The binder covered a largely helical surface of a hydrogenase maturation protease from Thermodesulfobacteriota, where aromatic and aliphatic side chains lay among threonines and a few charged groups.

Target sequence: MQTQCVVIGIGNPYLQDDRAGVVVVERLEQEGIPCRTEVVFTVGFEVMDKIRGCDQAIIVDACMLGNEPGSILEVGVDDIFTTHALVNSHAVTLGTTLKTGYVCFPEEMPADIRILLIEVKEIKEFTQQMSSEVEAAVDVVVERIKGMVAAREAGPPSRTSGATAWEQ

Starting binder: SAEELRAQIASIRIQIAIFQSGKAYFERYIAERGGETEADRAKIAKLESYIAGLRSDMEVLQEELREAEAEAQ

Co-folded model of the target and the binder:
């Protein structure tokens, strides 16, 4: 039974590569993903209102961590809590907000929180054009999220003796 | 290292602000529910301890920054 999943795209829809999370959500909406979709400009306690009570949350945000533009990082909640990367205000803001949620609402936080970060190239212009590297990353993230949502609906894949036995 | 210290202090200010907002958000939740429980007080105290620790860390870094700036003149 599919209930209580959400995909949240974080970003400014008018600021070049900072649109990446927004575009991912727009693409998923256009494709009819069987999951609630949300867009927020900034990380705040609006995010908490959107994820409390869900059993799955997928959060897509931009980052400037110094990787090659268009790199995609999937980070866990534990990574966000324990990261001392103090220079990326989006990551600090997201991690601190989620930490507050686990303190205040431990039984309402999703059991499955996935965070996908897209390394951006430029966020200088008020434009809807993104760099080609980030556009390519958006395509990859859209397909990855579709796979995550499909796996949730099918339930956890069971390991079968045939599939793994031949790898010996 | 003054540049690194300024970045660390800025990050701590963001974290303090967000924990303060989270505390306010939770207090509104408590008020709407009609009262504070023992568990609610423990959660607020935990957020307050995070804020206090961050303020202490920031004071240390601010002193280090003043020393670094004084040496650079």
């Amino acid at each position: 039974m599919q209930t209580q999943c959400v995909v949240i795209g974080i970003g400014n829809p008018y600021l070049q590569d900072d649109r990446a999370g927004v575009v991912v959500v727009e693409r998923l909406e256009q494709e009819g993903i069987p999951c609630r979709t949300e867009v927020v400009f900034t990380v705040g306690f609006e995010v908490m209102d959107k994820i409390r009570g869900c059993d799955q949350a997928i959060i897509v945000d931009a980052c400037m961590l110094g990787n090659e533009p268009g790199s995609i990082l999937e980070v866990g909640v534990d990574d966000i809590f324990t990261t001392h990367a103090l220079v990326n205000s989006h990551a600090v803001t997201l991690g601190t907000t989620l930490k507050t949620g686990y303190v205040c609402f431990p039984e309402e936080m999703p059991a499955d929180i996935r965070i996908l970060l897209i390394e951006v190239k430029e966020i200088k212009e008020f434009t809807q054009q993104m760099s080609s590297e980030v556009e390519a990353a958006v395509d990859v993230v859209v397909e990855r999220i579709k796979g995550m949502v499909a796996a949730r609906e099918a339930g956890p894949p069971s390991r079968t003796s045939g599939a793994t036995a031949w790898e010996q | 290292s003054a540049e690194e210290l300024r970045a660390q202090i800025a990050s701590i200010r963001i974290q303090i602000a967000i924990f303060q907002s989270g505390k306010a958000y939770f207090e509104r939740y408590i008020a709407e529910r009609g009262g504070e429980t023992e568990a609610d007080r423990a959660k607020i105290a935990k957020l307050e301890s995070y804020i206090a620790g961050l303020r202490s860390d920031m004071e240390v870094l601010q002193e280090e920054l003043r020393e670094a700036e004084a040496e650079a003149q």

The binder's first helix ran across the target's Val92, Thr93, Thr96 and Thr97 toward Phe45, Met48, Asp49, Arg52 and Phe105. Its second helix lay against the target's Lys99, Thr100, Val103 and Cys104. All structures and binding outcomes described here were computed, not measured. Each candidate carried replacements in the binder and was compared with the best design so far, initially the starting binder.

## Candidate 1: Y29I and L47S

Together, Y29I and L47S were predicted to weaken binding greatly. The binder's Tyr29 had rested on target Phe105, and its Leu47 on Thr100 and Val103. The candidate could not be placed reliably, so its new contacts were unknown, but removing a ring and a leucine plausibly cost nonpolar support on both helices.

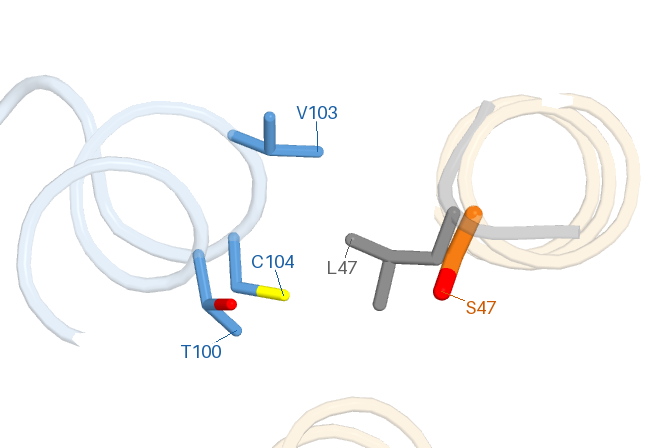
L47S is overlaid on the earlier pose near target Thr100, Val103 and Cys104, with the old side chain gray, the new one orange and target residues blue. These views use one predicted model apiece and draw its polar contacts as dashes; the description keeps to bonds found in a majority of the models.

## Candidate 2: S11Y and G22E

With S11Y and G22E, predicted binding fell sharply. Binder position 11 moved from target Leu86 to Val87. Where Gly22 had only grazed the target's Phe45 and Thr100, glutamate pressed against both and hydrogen-bonded to Thr97. The binder's Ile18 and Ser21 lost Phe45, however, suggesting that added bulk displaced existing packing.

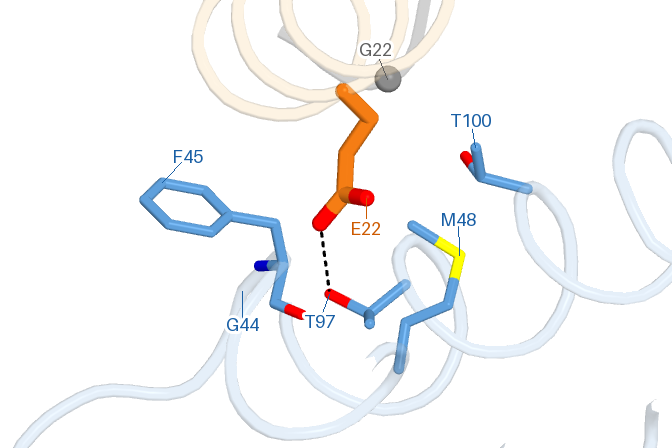
G22E is shown with target Phe45, Thr97 and Thr100.

## Candidate 3: G22K and K43L

The pair G22K and K43L greatly reduced predicted binding, and no dependable pose emerged. Lysine may have been too large for the space above the binder's Gly22. Leucine also could not supply the side-chain hydrogen bond that binder Lys43 had made to the backbone of target Cys104.

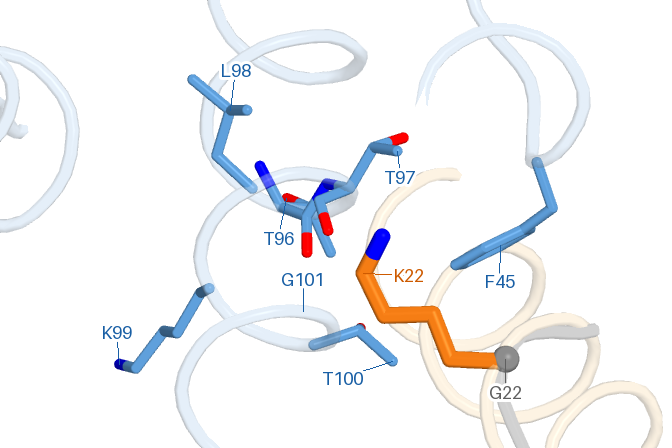
G22K is overlaid on the earlier pose near target Phe45, Thr97 and Thr100.

## Candidate 4: Y25E and F26P

Introducing Y25E and F26P was predicted to weaken binding severely. The binder's Tyr25 had lain against target Phe45, Met48, Asp49 and Phe105 while hydrogen-bonding to Asp49 and Arg52. Glutamate kept only Phe105. Binder Phe26 had covered target Cys104 and Phe105, whereas proline merely brushed Cys104 and, lacking a backbone NH, may have strained the helix.

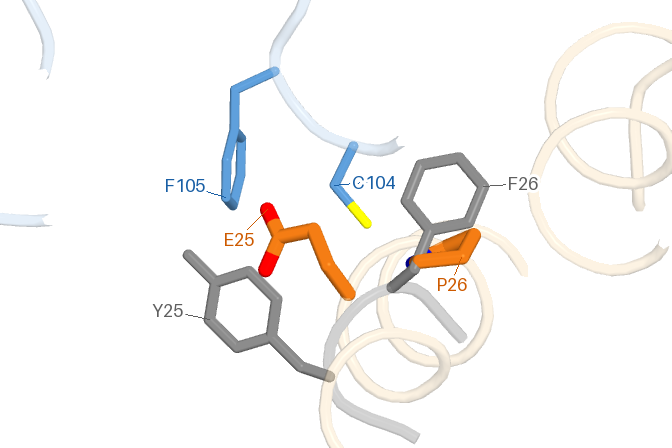
Y25E and F26P are shown near target Cys104 and Phe105, with the old binder overlaid on the new pose.

## Candidate 5: Y29F and L47V

Predicted binding was reduced by Y29F and L47V. The binder's ring at position 29 still met target Phe105 without its hydroxyl. Valine at 47, shorter than leucine, lost target Thr100 and only skimmed Val103 and Cys104. Insufficient reach was a plausible cause, although the missing hydroxyl could also have mattered.

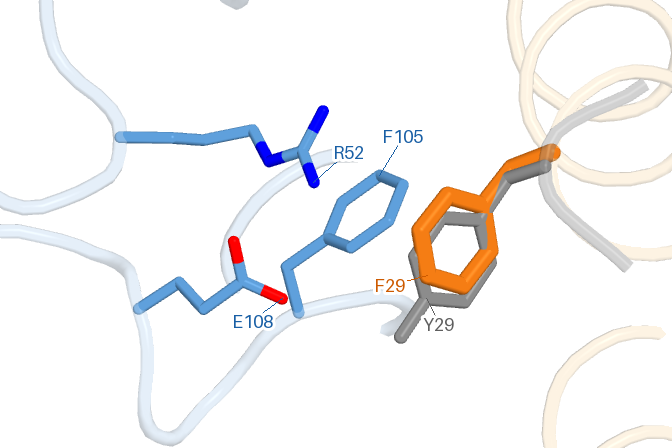
Y29F is shown with target Arg52, Phe105 and Glu108.

## Candidate 6: F26M and Y29F

Combining F26M with Y29F caused a large drop in predicted binding. The binder's Met26 kept target Cys104 but lost Phe105, and Phe29 made no lasting contact. Binder Tyr25 also lost Met48 and its hydrogen bond to Asp49 on the target. The neighboring binder rings therefore seemed to support one another's placement.

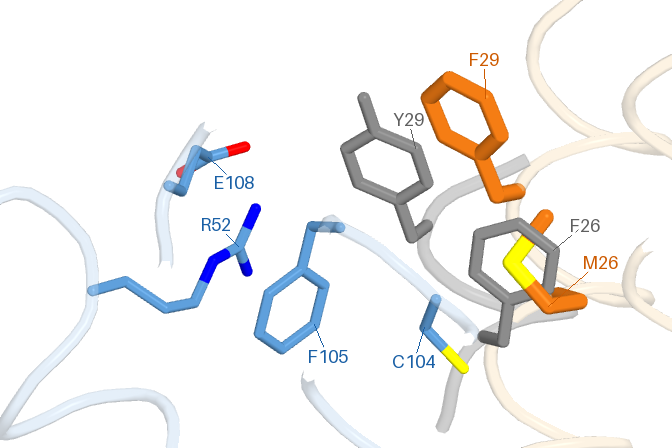
F26M and Y29F are shown with target Arg52, Cys104 and Phe105.

## Candidate 7: I18V and K46Q

The replacements I18V and K46Q were predicted to strengthen binding. Like isoleucine, the binder's Val18 sat against target Phe45, Thr93, Thr96 and Thr97, and Gln46 retained the lysine's contact with Val103. These unchanged partners did not explain the gain, and neither replacement could be credited alone. Both were carried forward in the best design so far.

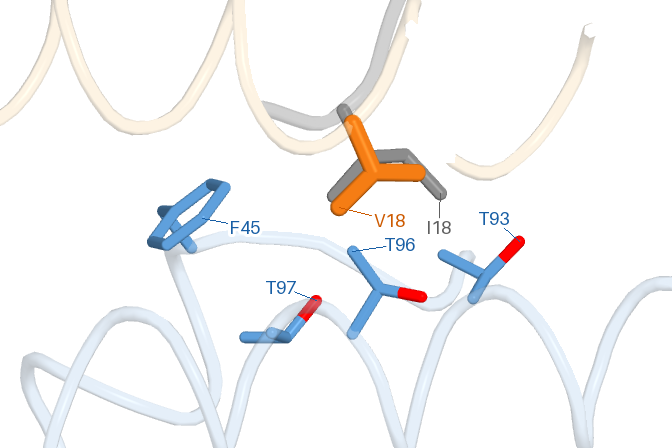
I18V is shown with target Phe45, Thr93, Thr96 and Thr97.

## Candidate 8: F19H and F26G

After F19H and F26G, predicted binding was much reduced and the binder's position was uncertain. Its Phe19 had leaned on target Thr96 and Lys99, and histidine offered a smaller, more polar ring. Glycine removed the side chain that had covered target Cys104 and Phe105, and probably made the helix less stable.

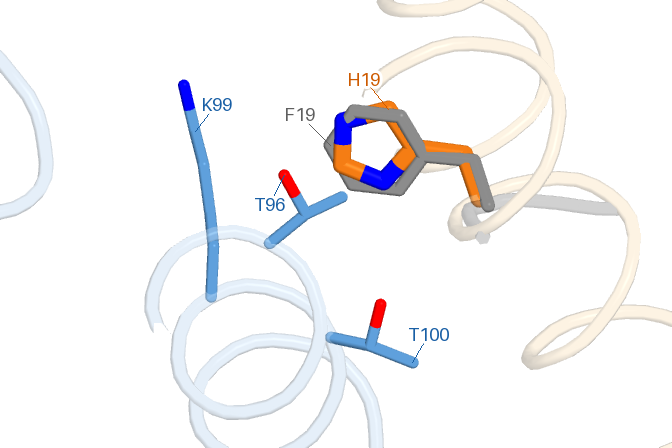
F19H is overlaid on the earlier pose near target Thr96, Lys99 and Thr100.

## Candidate 9: Y25E and Y29M

Making Y25E alongside Y29M was predicted to weaken binding. The binder's Glu25 retained only target Phe45, losing the tyrosine's hydrogen bonds, and a carboxylate would be a poor neighbor for target Asp49. Binder Met29 kept Phe105 but lost Arg52, which Tyr29 had touched in the best design so far. The binder's Val18 and Ser21 also slipped off target Phe45.

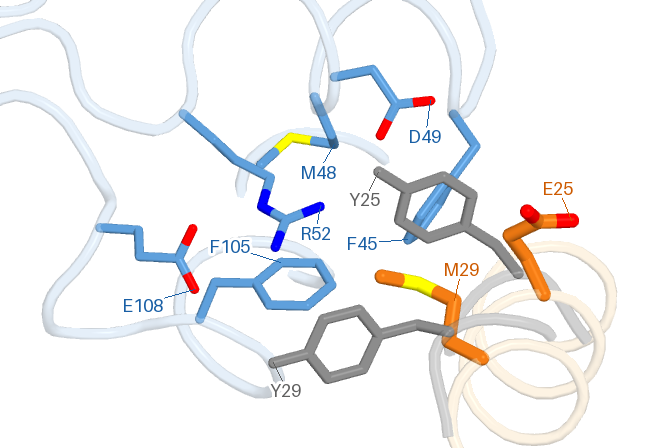
Y25E and Y29M are shown with target Phe45, Asp49, Arg52 and Phe105.

## Candidate 10: S21E and F26Y

S21E and F26Y left predicted binding essentially unchanged. The binder's Glu21 met target Phe45 as serine had, and Tyr26 preserved the packing against Cys104 and Phe105. An added hydroxyl on this ring appeared tolerable, although opposing effects could have canceled. The pair was not retained.

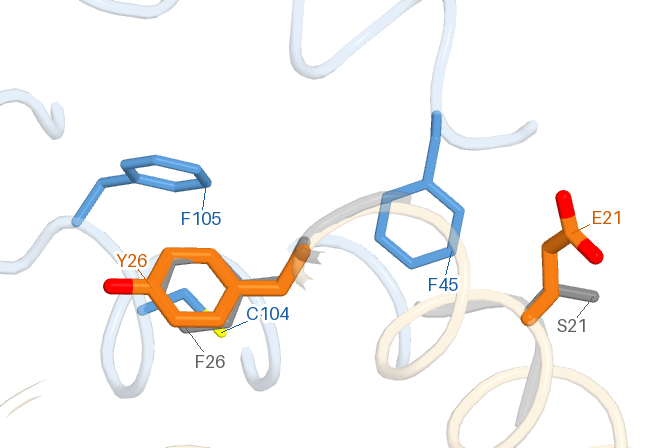
F26Y and S21E are shown with target Phe45, Cys104 and Phe105.

## Candidate 11: F19Y and S21E

When F19Y accompanied S21E, predicted binding improved. The binder's Tyr19 stayed on target Thr96 but no longer touched Lys99, Glu21 remained on Phe45, and binder Ile14 gained target Thr93. A hydroxyl might suit this partly polar surface, but no new hydrogen bond accounted for the gain, and neither replacement was tested alone. This candidate became the best design so far.

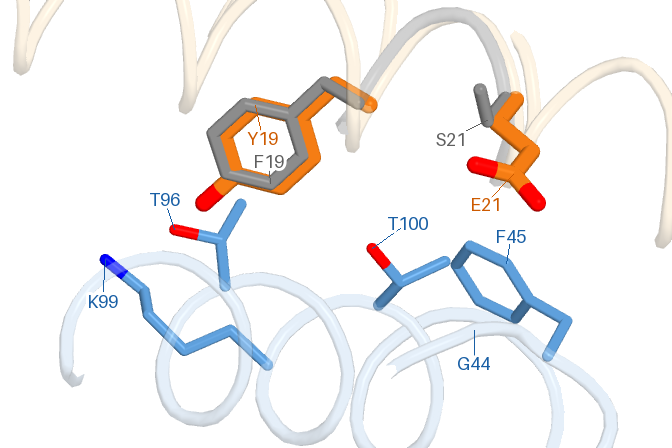
F19Y and S21E are shown with target Phe45, Thr96 and Lys99.

## Candidate 12: Q15M and Y19W

Q15M with Y19W was predicted to weaken binding substantially. The binder's Gln15 had packed against target Val92, which methionine scarcely reached. Tryptophan spread beyond target Thr96 to Lys99, Thr100 and Val103, while binder Lys43 lost Val103 and Leu47 shifted from Thr100 to Cys104. The larger ring may have intruded on the surface used by the second helix.

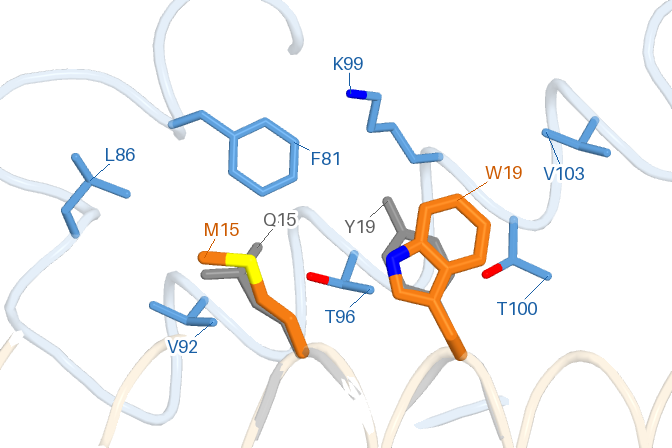
Y19W and Q15M are shown with target Val92, Thr96, Lys99, Thr100 and Val103.

## Candidate 13: G22Y and Y50F

Predicted binding dropped steeply with G22Y and Y50F. Binder position 50 kept target Val103. The new Tyr22 reached target Phe45, Met48 and Thr100, but binder Val18 lost Phe45 and Thr97, and Tyr25 lost Met48. As with glutamate, a side chain at 22 seemed to gain contacts at its neighbors' expense.

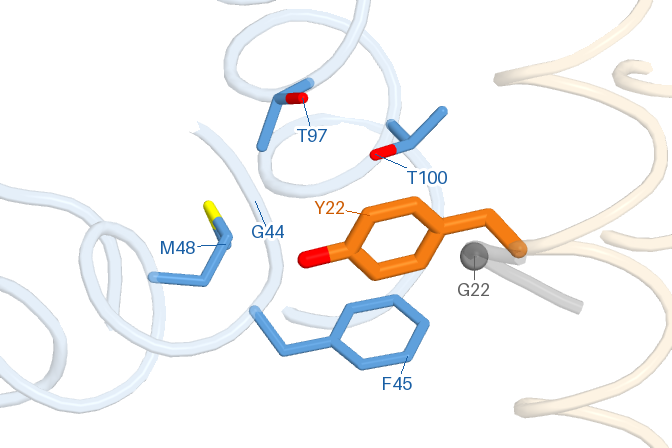
G22Y is shown with target Phe45, Met48, Thr97 and Thr100.

## Candidate 14: S11A and Y19A

The two alanine replacements S11A and Y19A markedly reduced predicted binding. In the best design so far, binder Ser11 hydrogen-bonded to the backbone of target Val87, which alanine's methyl group could not do. Binder Ala19 made only glancing contact with target Thr96 and Thr100, and Tyr50 lost Val103. Both the lost bond and the lost ring may have contributed.

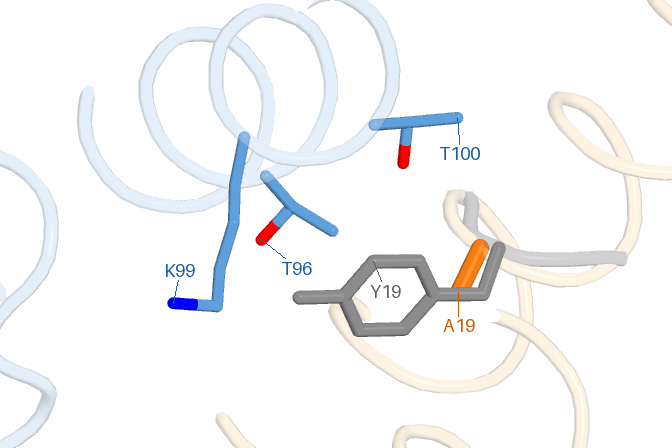
Y19A is shown with target Thr96, Lys99 and Thr100.

## Candidate 15: S11D and K43E

Substituting S11D and K43E was predicted to weaken binding considerably. The binder's Asp11 lay against target Val92, and Glu43 still lay against Val103 and Cys104, but the hydrogen bonds to the Val87 and Cys104 backbones disappeared. Carboxylates cannot donate to backbone carbonyls as serine and lysine can, which offered a likely explanation.

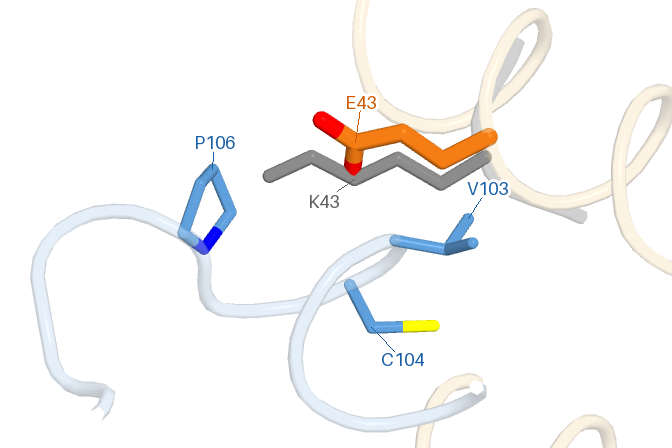
K43E is shown with target Val103, Cys104 and Pro106.

## Candidate 16: E4D and Y25K

With E4D and Y25K, predicted binding was reduced. Binder position 4 had no persistent target contact before or after, making position 25 the likelier cause. Lysine there kept only target Phe45 and, despite its positive charge, formed no salt bridge with Asp49. A flexible chain apparently could not replace the broad tyrosine ring.

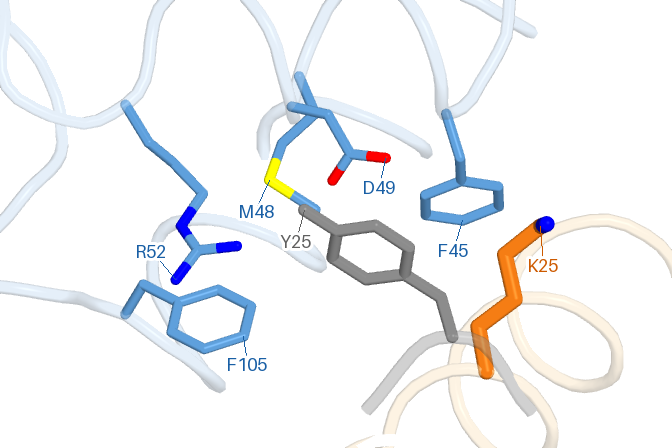
Y25K is shown with target Phe45, Met48, Asp49, Arg52 and Phe105.

## Candidate 17: E21A and Y25R

E21A together with Y25R was predicted to weaken binding. Alanine at binder position 21 retained little of glutamate's contact with target Phe45. The binder's Arg25 touched Phe45 and formed a salt bridge with Asp49, but gave up the target's Met48, Arg52 and Phe105. Charge pairing apparently did not make up for what the two replacements removed.

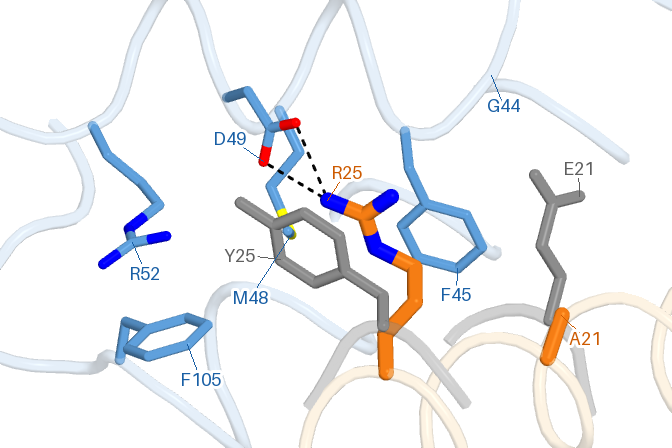
Y25R and E21A are shown with target Phe45, Asp49, Arg52 and Phe105.

## What the target favored

Candidate 11 was the best design overall. It carried I18V, F19Y, S21E and K46Q, had a confidently modeled interface, and was predicted to bind much more strongly than the starting binder.

Final binder: SAEELRAQIASIRIQIAVYQEGKAYFERYIAERGGETEADRAKIAQLESYIAGLRSDMEVLQEELREAEAEAQ

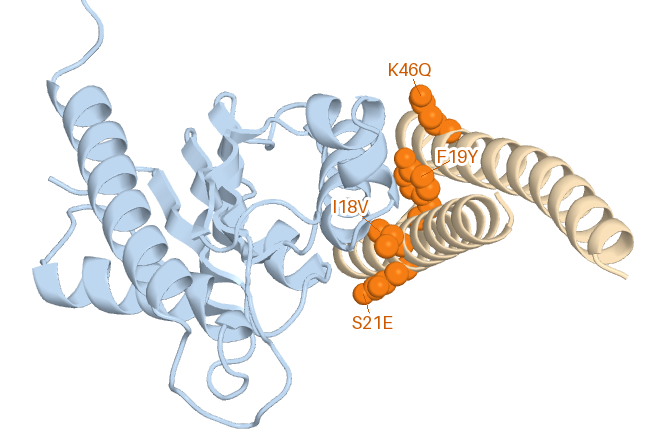
The final complex is shown with the target pale blue, the binder pale orange and the replaced side chains as orange spheres.

The predictions favored an aromatic cluster on the binder's first helix. Tyr25 joined packing on target Phe45, Met48 and Phe105 with hydrogen bonds to Asp49 and Arg52. Beside it, phenylalanine or tyrosine suited position 26, and tyrosine suited 29. Further along, the favored binder residues were compact Val18 against the target's threonines, Tyr19 on Thr96, Glu21 beside Phe45, and glycine at the apparently cramped position 22.

On the second helix, the predictions favored Leu47 reaching target Thr100 and Val103, flanked by Gln46 and Tyr50. They also favored hydrogen-bond donors at binder positions 11 and 43, facing the target's backbone.

Changes to avoid, on these predictions, were charged residues at binder position 25, bulk at 22, loss of the ring at 26, shorter side chains at 47, tryptophan or alanine at 19, and acids at 11 and 43. Because replacements came in pairs, each preference remained an inference. Overall, the predictions favored modest changes that preserved existing packing over larger side chains that added contacts while displacing others.